Engineer: The binder, an antibody Fv, covers a patch of strands, loops and helix on the PGDYG protein from Roseateles asaccharophilus.

Target: MSGPPVPLRFRARAEAGFVLSPAQYPALRRVRKRPVEVMVEPVLRPLQLQTPEGPLQLLPGDVILDDGDGRRWGMSRAQLMRRYDCLDPSGQRWRSRPLQAQALQPAQAFEVQLFLHQSALLQGQPDDWLLDYGDGSLGVVAGDVFALSYEILEESV

Starting binder: VH: QVQLQQSAAELARPGASVKMSCKASGYDVTSNSMHWVKQRPGQGLEWIGYILLVEGKAEYNQNFKDKTTLTADKSSSTAYMQLNSLTSEDSAVYYCARFRFRYGLDYWGQGTLVTVSA VL: DIVLTQSPASLAVSLGQRATISCRASESVVLFEISKMNWFQQTPGQPPKLLIYGASNLYSGVPARFSGSGSGTDFSLNIHPMEEDDTAMYFCQQSKNTPVTFGGGTKLEIK

Numbering runs sequentially along each chain, and residues not marked heavy or light are the target's. What lies under the binder?

Analyst: A loop from L87 to G91, a charged stretch including E37, R93 and R95, and a largely hydrophobic area around V40, P42, V63, M81 and W94. Every structure and outcome here is computed, not measured.

Engineer: Does heavy E59P + heavy F99Q reduce predicted binding?

Analyst: Yes, it reduces it. Originally, heavy E59 forms a salt bridge with R93, and heavy F99 rests against D88 and P89. Losing the charge or the ring could matter, but the variant has no reliable pose to show which. The starting design remains the baseline.

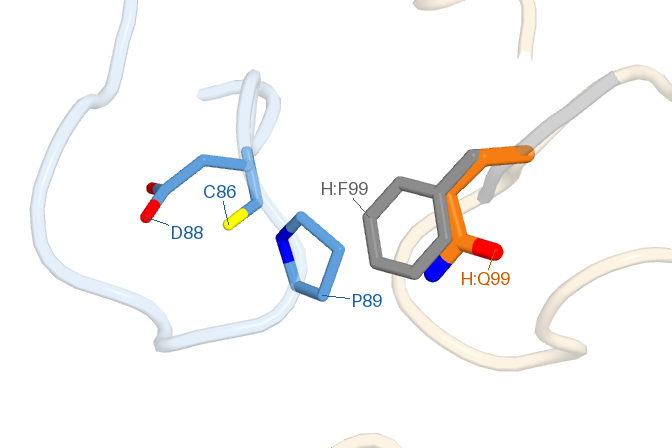
Heavy F99Q overlaid on the earlier pose near C86, D88 and P89, with the old side chain gray, the new orange and target residues blue. Each close-up shows one of several predicted models, with close polar atoms joined by dashes; the text counts only contacts that most of the models share.

Engineer: Does heavy F99Y + light F32I + light T98I weaken modelled binding?

Analyst: Yes, it does, so we drop it. In the baseline, light F32 lies against V40, P42, V63 and R77, while heavy F99 and light T98 touch P89. Isoleucine may cover less than the ring, but the new pose is too uncertain to assign blame.

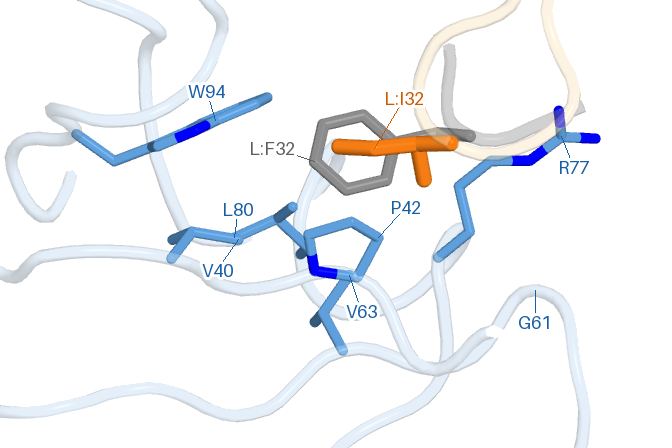
Light F32I beside V40, P42, V63 and R77.

Engineer: Does heavy F101Y + light V30I weaken the predicted interaction?

Analyst: Yes, it weakens it, and the baseline stays. Heavy F101 sits among M81, C86 and W94, where a hydroxyl may be unwelcome; light V30 has no lasting contact. The variant's placement is unreliable, so that explanation is tentative.

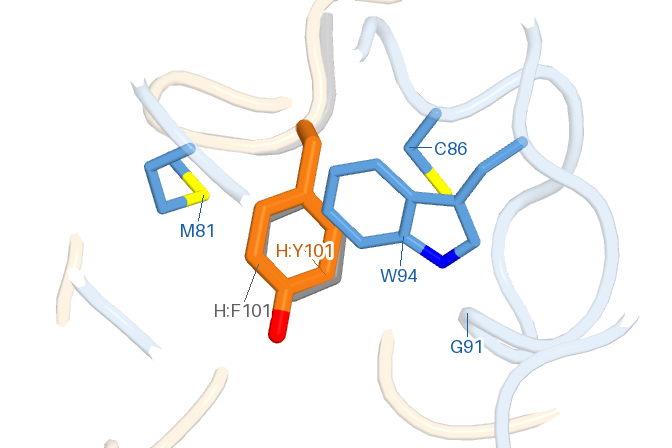
Heavy F101Y beside M81, C86 and W94.

Engineer: Is complex formation favoured or disfavoured by heavy L52D + heavy V54Q?

Analyst: Favoured in the prediction, and this becomes the baseline. In CDR-H2, heavy 52 trades contact with L87 for a salt bridge to R95, despite negative E37 nearby. Heavy Q54 leans on R95 as valine did. Heavy Y50 also reaches L87, and heavy F101 reaches G91. The charge pair plausibly helps, though the changes come together.

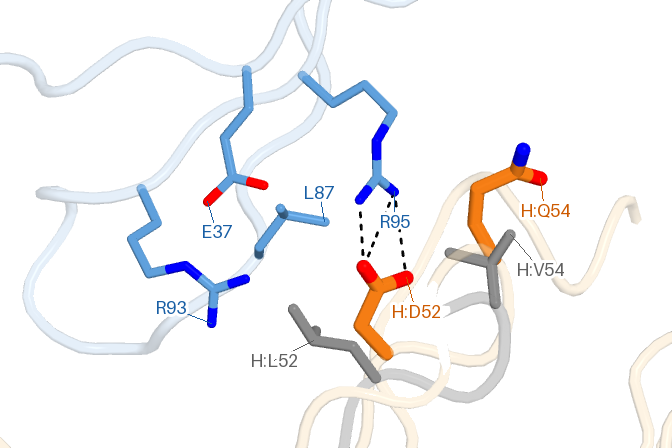
Heavy L52D and heavy V54Q near E37, L87 and R95.

Engineer: Would heavy F101Y + light I34A make a stronger or weaker candidate?

Analyst: Weaker, the prediction suggests, so we discard it. Alanine shortens light I34, which touches R77, and no trustworthy pose emerges. Heavy F101Y has now fared worse with two different partners, hinting that its hydrophobic surroundings prefer phenylalanine.

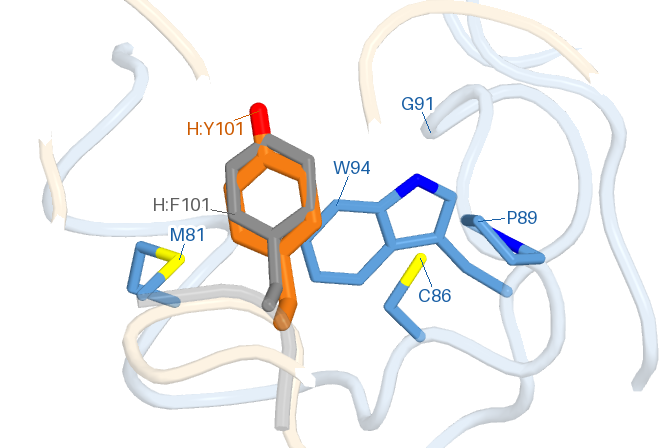
Heavy F101Y near M81, C86, G91 and W94.

Engineer: Does heavy R102E + light F32W reduce predicted binding?

Analyst: No, it increases it greatly, and we keep both. Light W32, in CDR-L1, retains the backbone hydrogen bond to R77 and contacts with P42 and V63, while spreading to V40, L80 and W94. Heavy E102 meets M81, where arginine had no stable contact, and heavy F99 gains L87. The larger ring probably fills this hydrophobic area better, but its share is not isolated.

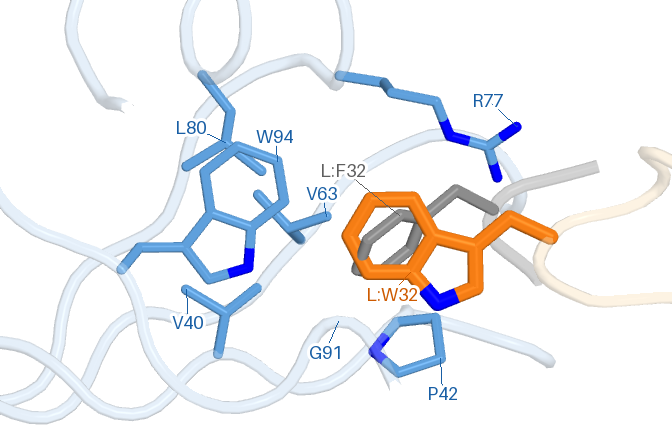
Light F32W among V40, P42, V63, R77, L80 and W94.

Engineer: Does heavy Q54G + heavy E55D weaken modelled binding?

Analyst: No, binding looks unaffected, and the baseline stands. Glycine gives up most contact with R95. Heavy 55, previously just grazing R95, now forms salt bridges with R93 and R95 but approaches E37. Gains and losses may cancel.

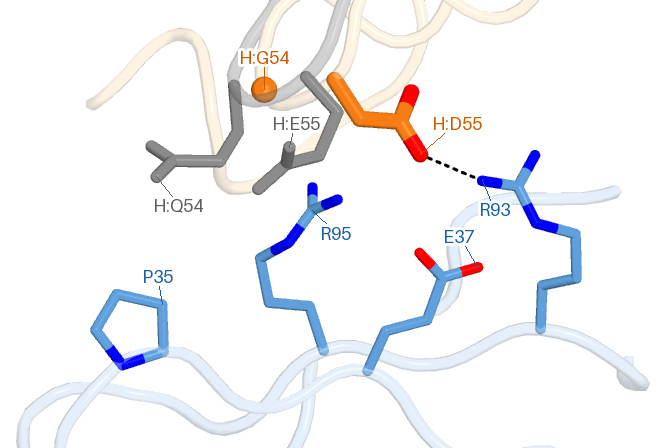
Heavy E55D and heavy Q54G near E37, R93 and R95.

Engineer: Does heavy S33T + light V30I + light P99S weaken the predicted interaction?

Analyst: No, the interaction tightens, and all three enter the baseline. Heavy T33, like serine, touches L87 and hydrogen bonds to its backbone. Neither light position holds a target contact before or after. However, heavy Y50 and light T98 gain hydrogen bonds to D88, with light T98 leaving P89. The effect may be indirect, through loop shape.

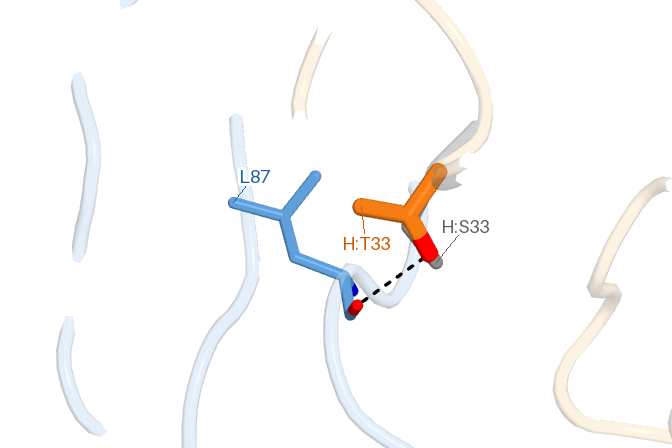
Heavy S33T beside L87.

Engineer: Is complex formation favoured or disfavoured by heavy T33A + heavy D52L?

Analyst: Disfavoured, as computed, so neither is kept. Alanine lacks the hydroxyl and loses the hydrogen bond to L87. Leucine regains contact with L87 but surrenders the R95 salt bridge. Heavy E55 pairs with R95 instead, apparently without making up the loss.

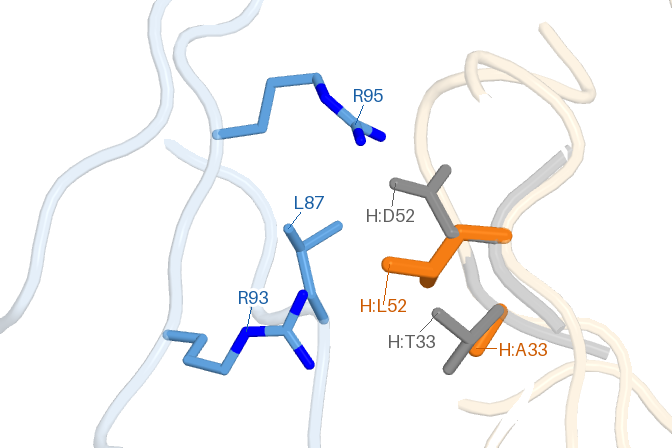
Heavy D52L and heavy T33A near L87, R93 and R95.

Engineer: Would heavy Q54W + light L31N + light W32V be a stronger or weaker candidate?

Analyst: Weaker, it seems from the prediction, and we leave it. Heavy W54 adds P35 to its R95 contact, and light N31 hydrogen bonds to the S90 backbone where leucine simply packed. Light V32 keeps only P42 and loses the bond to R77. That lost coverage is the likeliest cost, though heavy Y50 also loses its D88 bond.

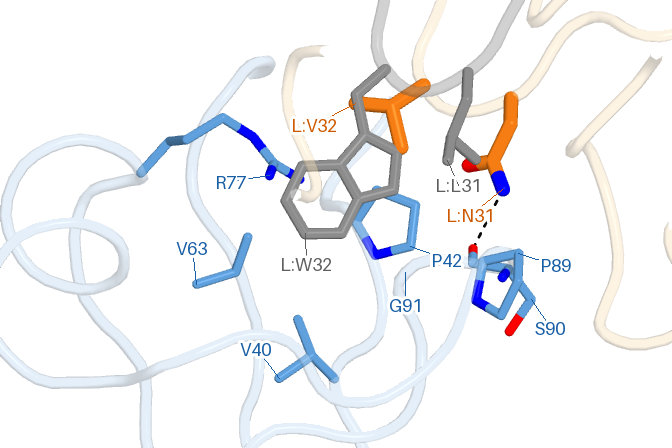
Light W32V and light L31N near P42, V63, R77 and S90.

Engineer: Does heavy Y50L + light L31N reduce predicted binding?

Analyst: Yes, it reduces it, so the baseline holds. Leucine cannot make tyrosine's hydrogen bonds to D88 and R93, and only brushes L87 and P89. Light N31 again bonds to S90, while heavy S31 loses its bond to D85. The missing tyrosine probably matters, but light L31N appears in both weaker variants and may contribute.

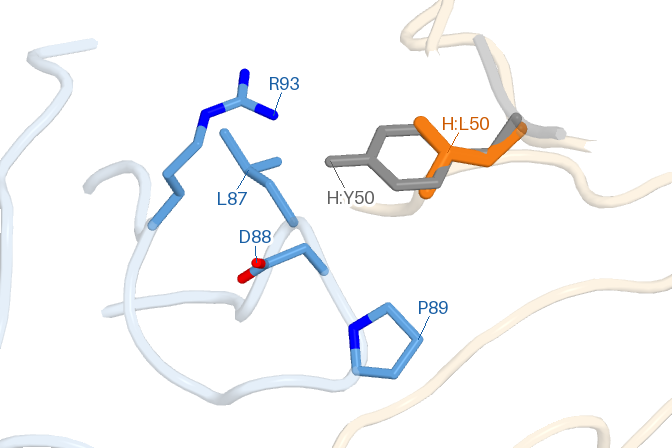
Heavy Y50L near D88, P89 and R93.

Engineer: Does light I34Q + light K96F weaken modelled binding?

Analyst: No, it looks unaffected, and we carry neither forward. Light 34 loses a marginal contact with R77, and light 96 only skims P89 and S90 with either side chain. Both seem peripheral.

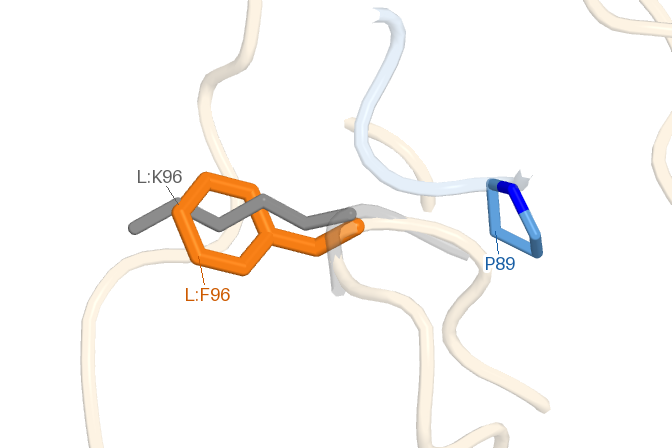
Light K96F near P89.

Engineer: Does heavy Y50N + heavy F99M + light W32M weaken the predicted interaction?

Analyst: Yes, severely, and we reject it. Heavy N50 loses hold of D88 and R93. Heavy M99 retains only P89 from the C86 to P89 stretch. Light M32 keeps V63, R77 and L80 but loses V40, P42 and W94. Hydrogen bonds to D85 and L87 also disappear. Smaller or flexible side chains apparently cannot replace these three rings together.

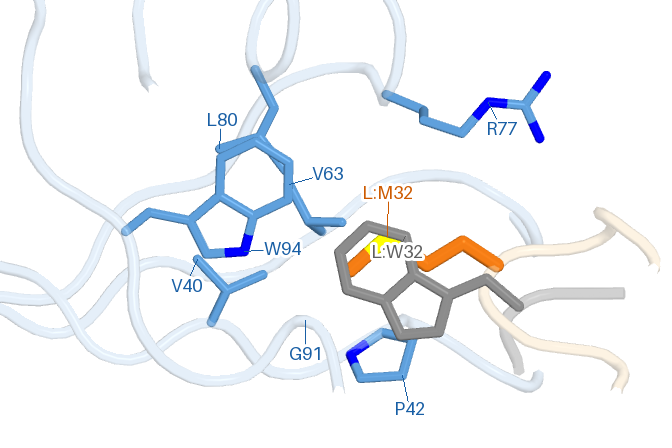
Light W32M among V40, P42, V63, R77, L80 and W94.

Engineer: Is complex formation favoured or disfavoured by light L31Q + light N97E?

Analyst: Neither; predicted formation is unaffected, as is the baseline. Glutamine exchanges packing on S90 for hydrogen bonds to the P89 and S90 backbone, perhaps an even trade. Light 97 hardly reaches that loop either way.

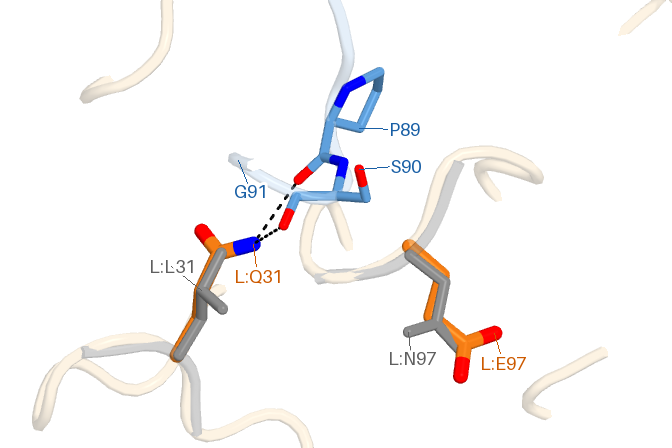
Light L31Q and light N97E near P89 and S90.

Engineer: Would light K96E + light N97Q be a stronger or weaker candidate?

Analyst: Neither; it seems equivalent in the prediction, so we keep the baseline. Both CDR-L3 positions remain at the fringe of uncharged P89 and S90, which may explain why even a charge reversal matters little.

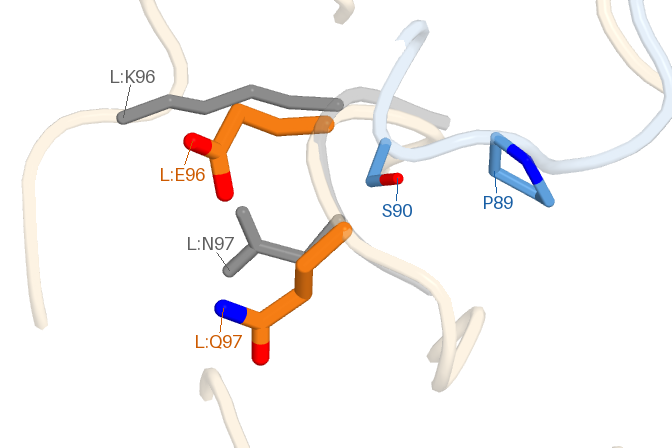
Light K96E and light N97Q near P89 and S90.

Engineer: Does heavy S31D + heavy D52L + light N97H reduce predicted binding?

Analyst: Yes, it reduces it, and we set it aside. Heavy D31 reaches R95, but replaces a hydrogen bond to D85 with likely repulsion. Heavy L52 again swaps its salt bridge for L87 contact, and heavy T30 loses its backbone bond to R95. Light H97 stays peripheral. Both returns to leucine fare worse, supporting aspartate at heavy 52 without isolating it.

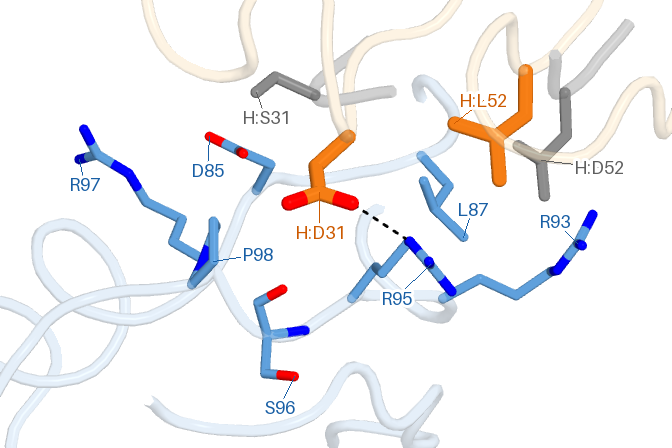
Heavy S31D and heavy D52L near D85, L87 and R95.

Engineer: Which design comes out best overall?

Analyst: The baseline from round eight, carrying heavy S33T + L52D + V54Q + R102E and light V30I + F32W + P99S. It is predicted to bind far better than the start, with a confidently modelled interface.

Final binder: VH: QVQLQQSAAELARPGASVKMSCKASGYDVTSNTMHWVKQRPGQGLEWIGYIDLQEGKAEYNQNFKDKTTLTADKSSSTAYMQLNSLTSEDSAVYYCARFRFEYGLDYWGQGTLVTVSA VL: DIVLTQSPASLAVSLGQRATISCRASESVILWEISKMNWFQQTPGQPPKLLIYGASNLYSGVPARFSGSGSGTDFSLNIHPMEEDDTAMYFCQQSKNTSVTFGGGTKLEIK

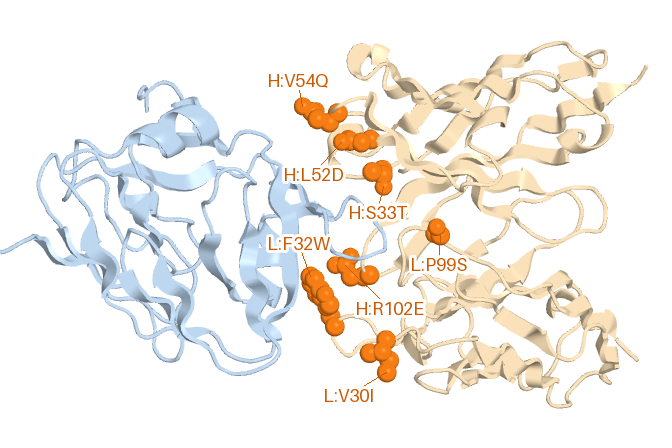
The final complex, target pale blue and binder pale orange, with side chains that differ from the start as orange spheres.

Engineer: What does this target want from a binder?

Analyst: The predictions favour aromatic coverage edged with polar partners: tryptophan at light 32 across the area from V40 to W94, phenylalanine at heavy 101 against M81 and W94, and another at heavy 99 along C86 to P89. They favour tyrosine at heavy 50 for D88 and R93, aspartate at heavy 52 for R95, and small hydroxyl side chains at heavy 31, heavy 33 and light 98 for D85, L87 and D88. Light 96 and 97 look tolerant. Although every change comes in combination, the predictions argue against shrinking the aromatics, adding hydroxyls at heavy 99 or 101, or placing an acid beside D85.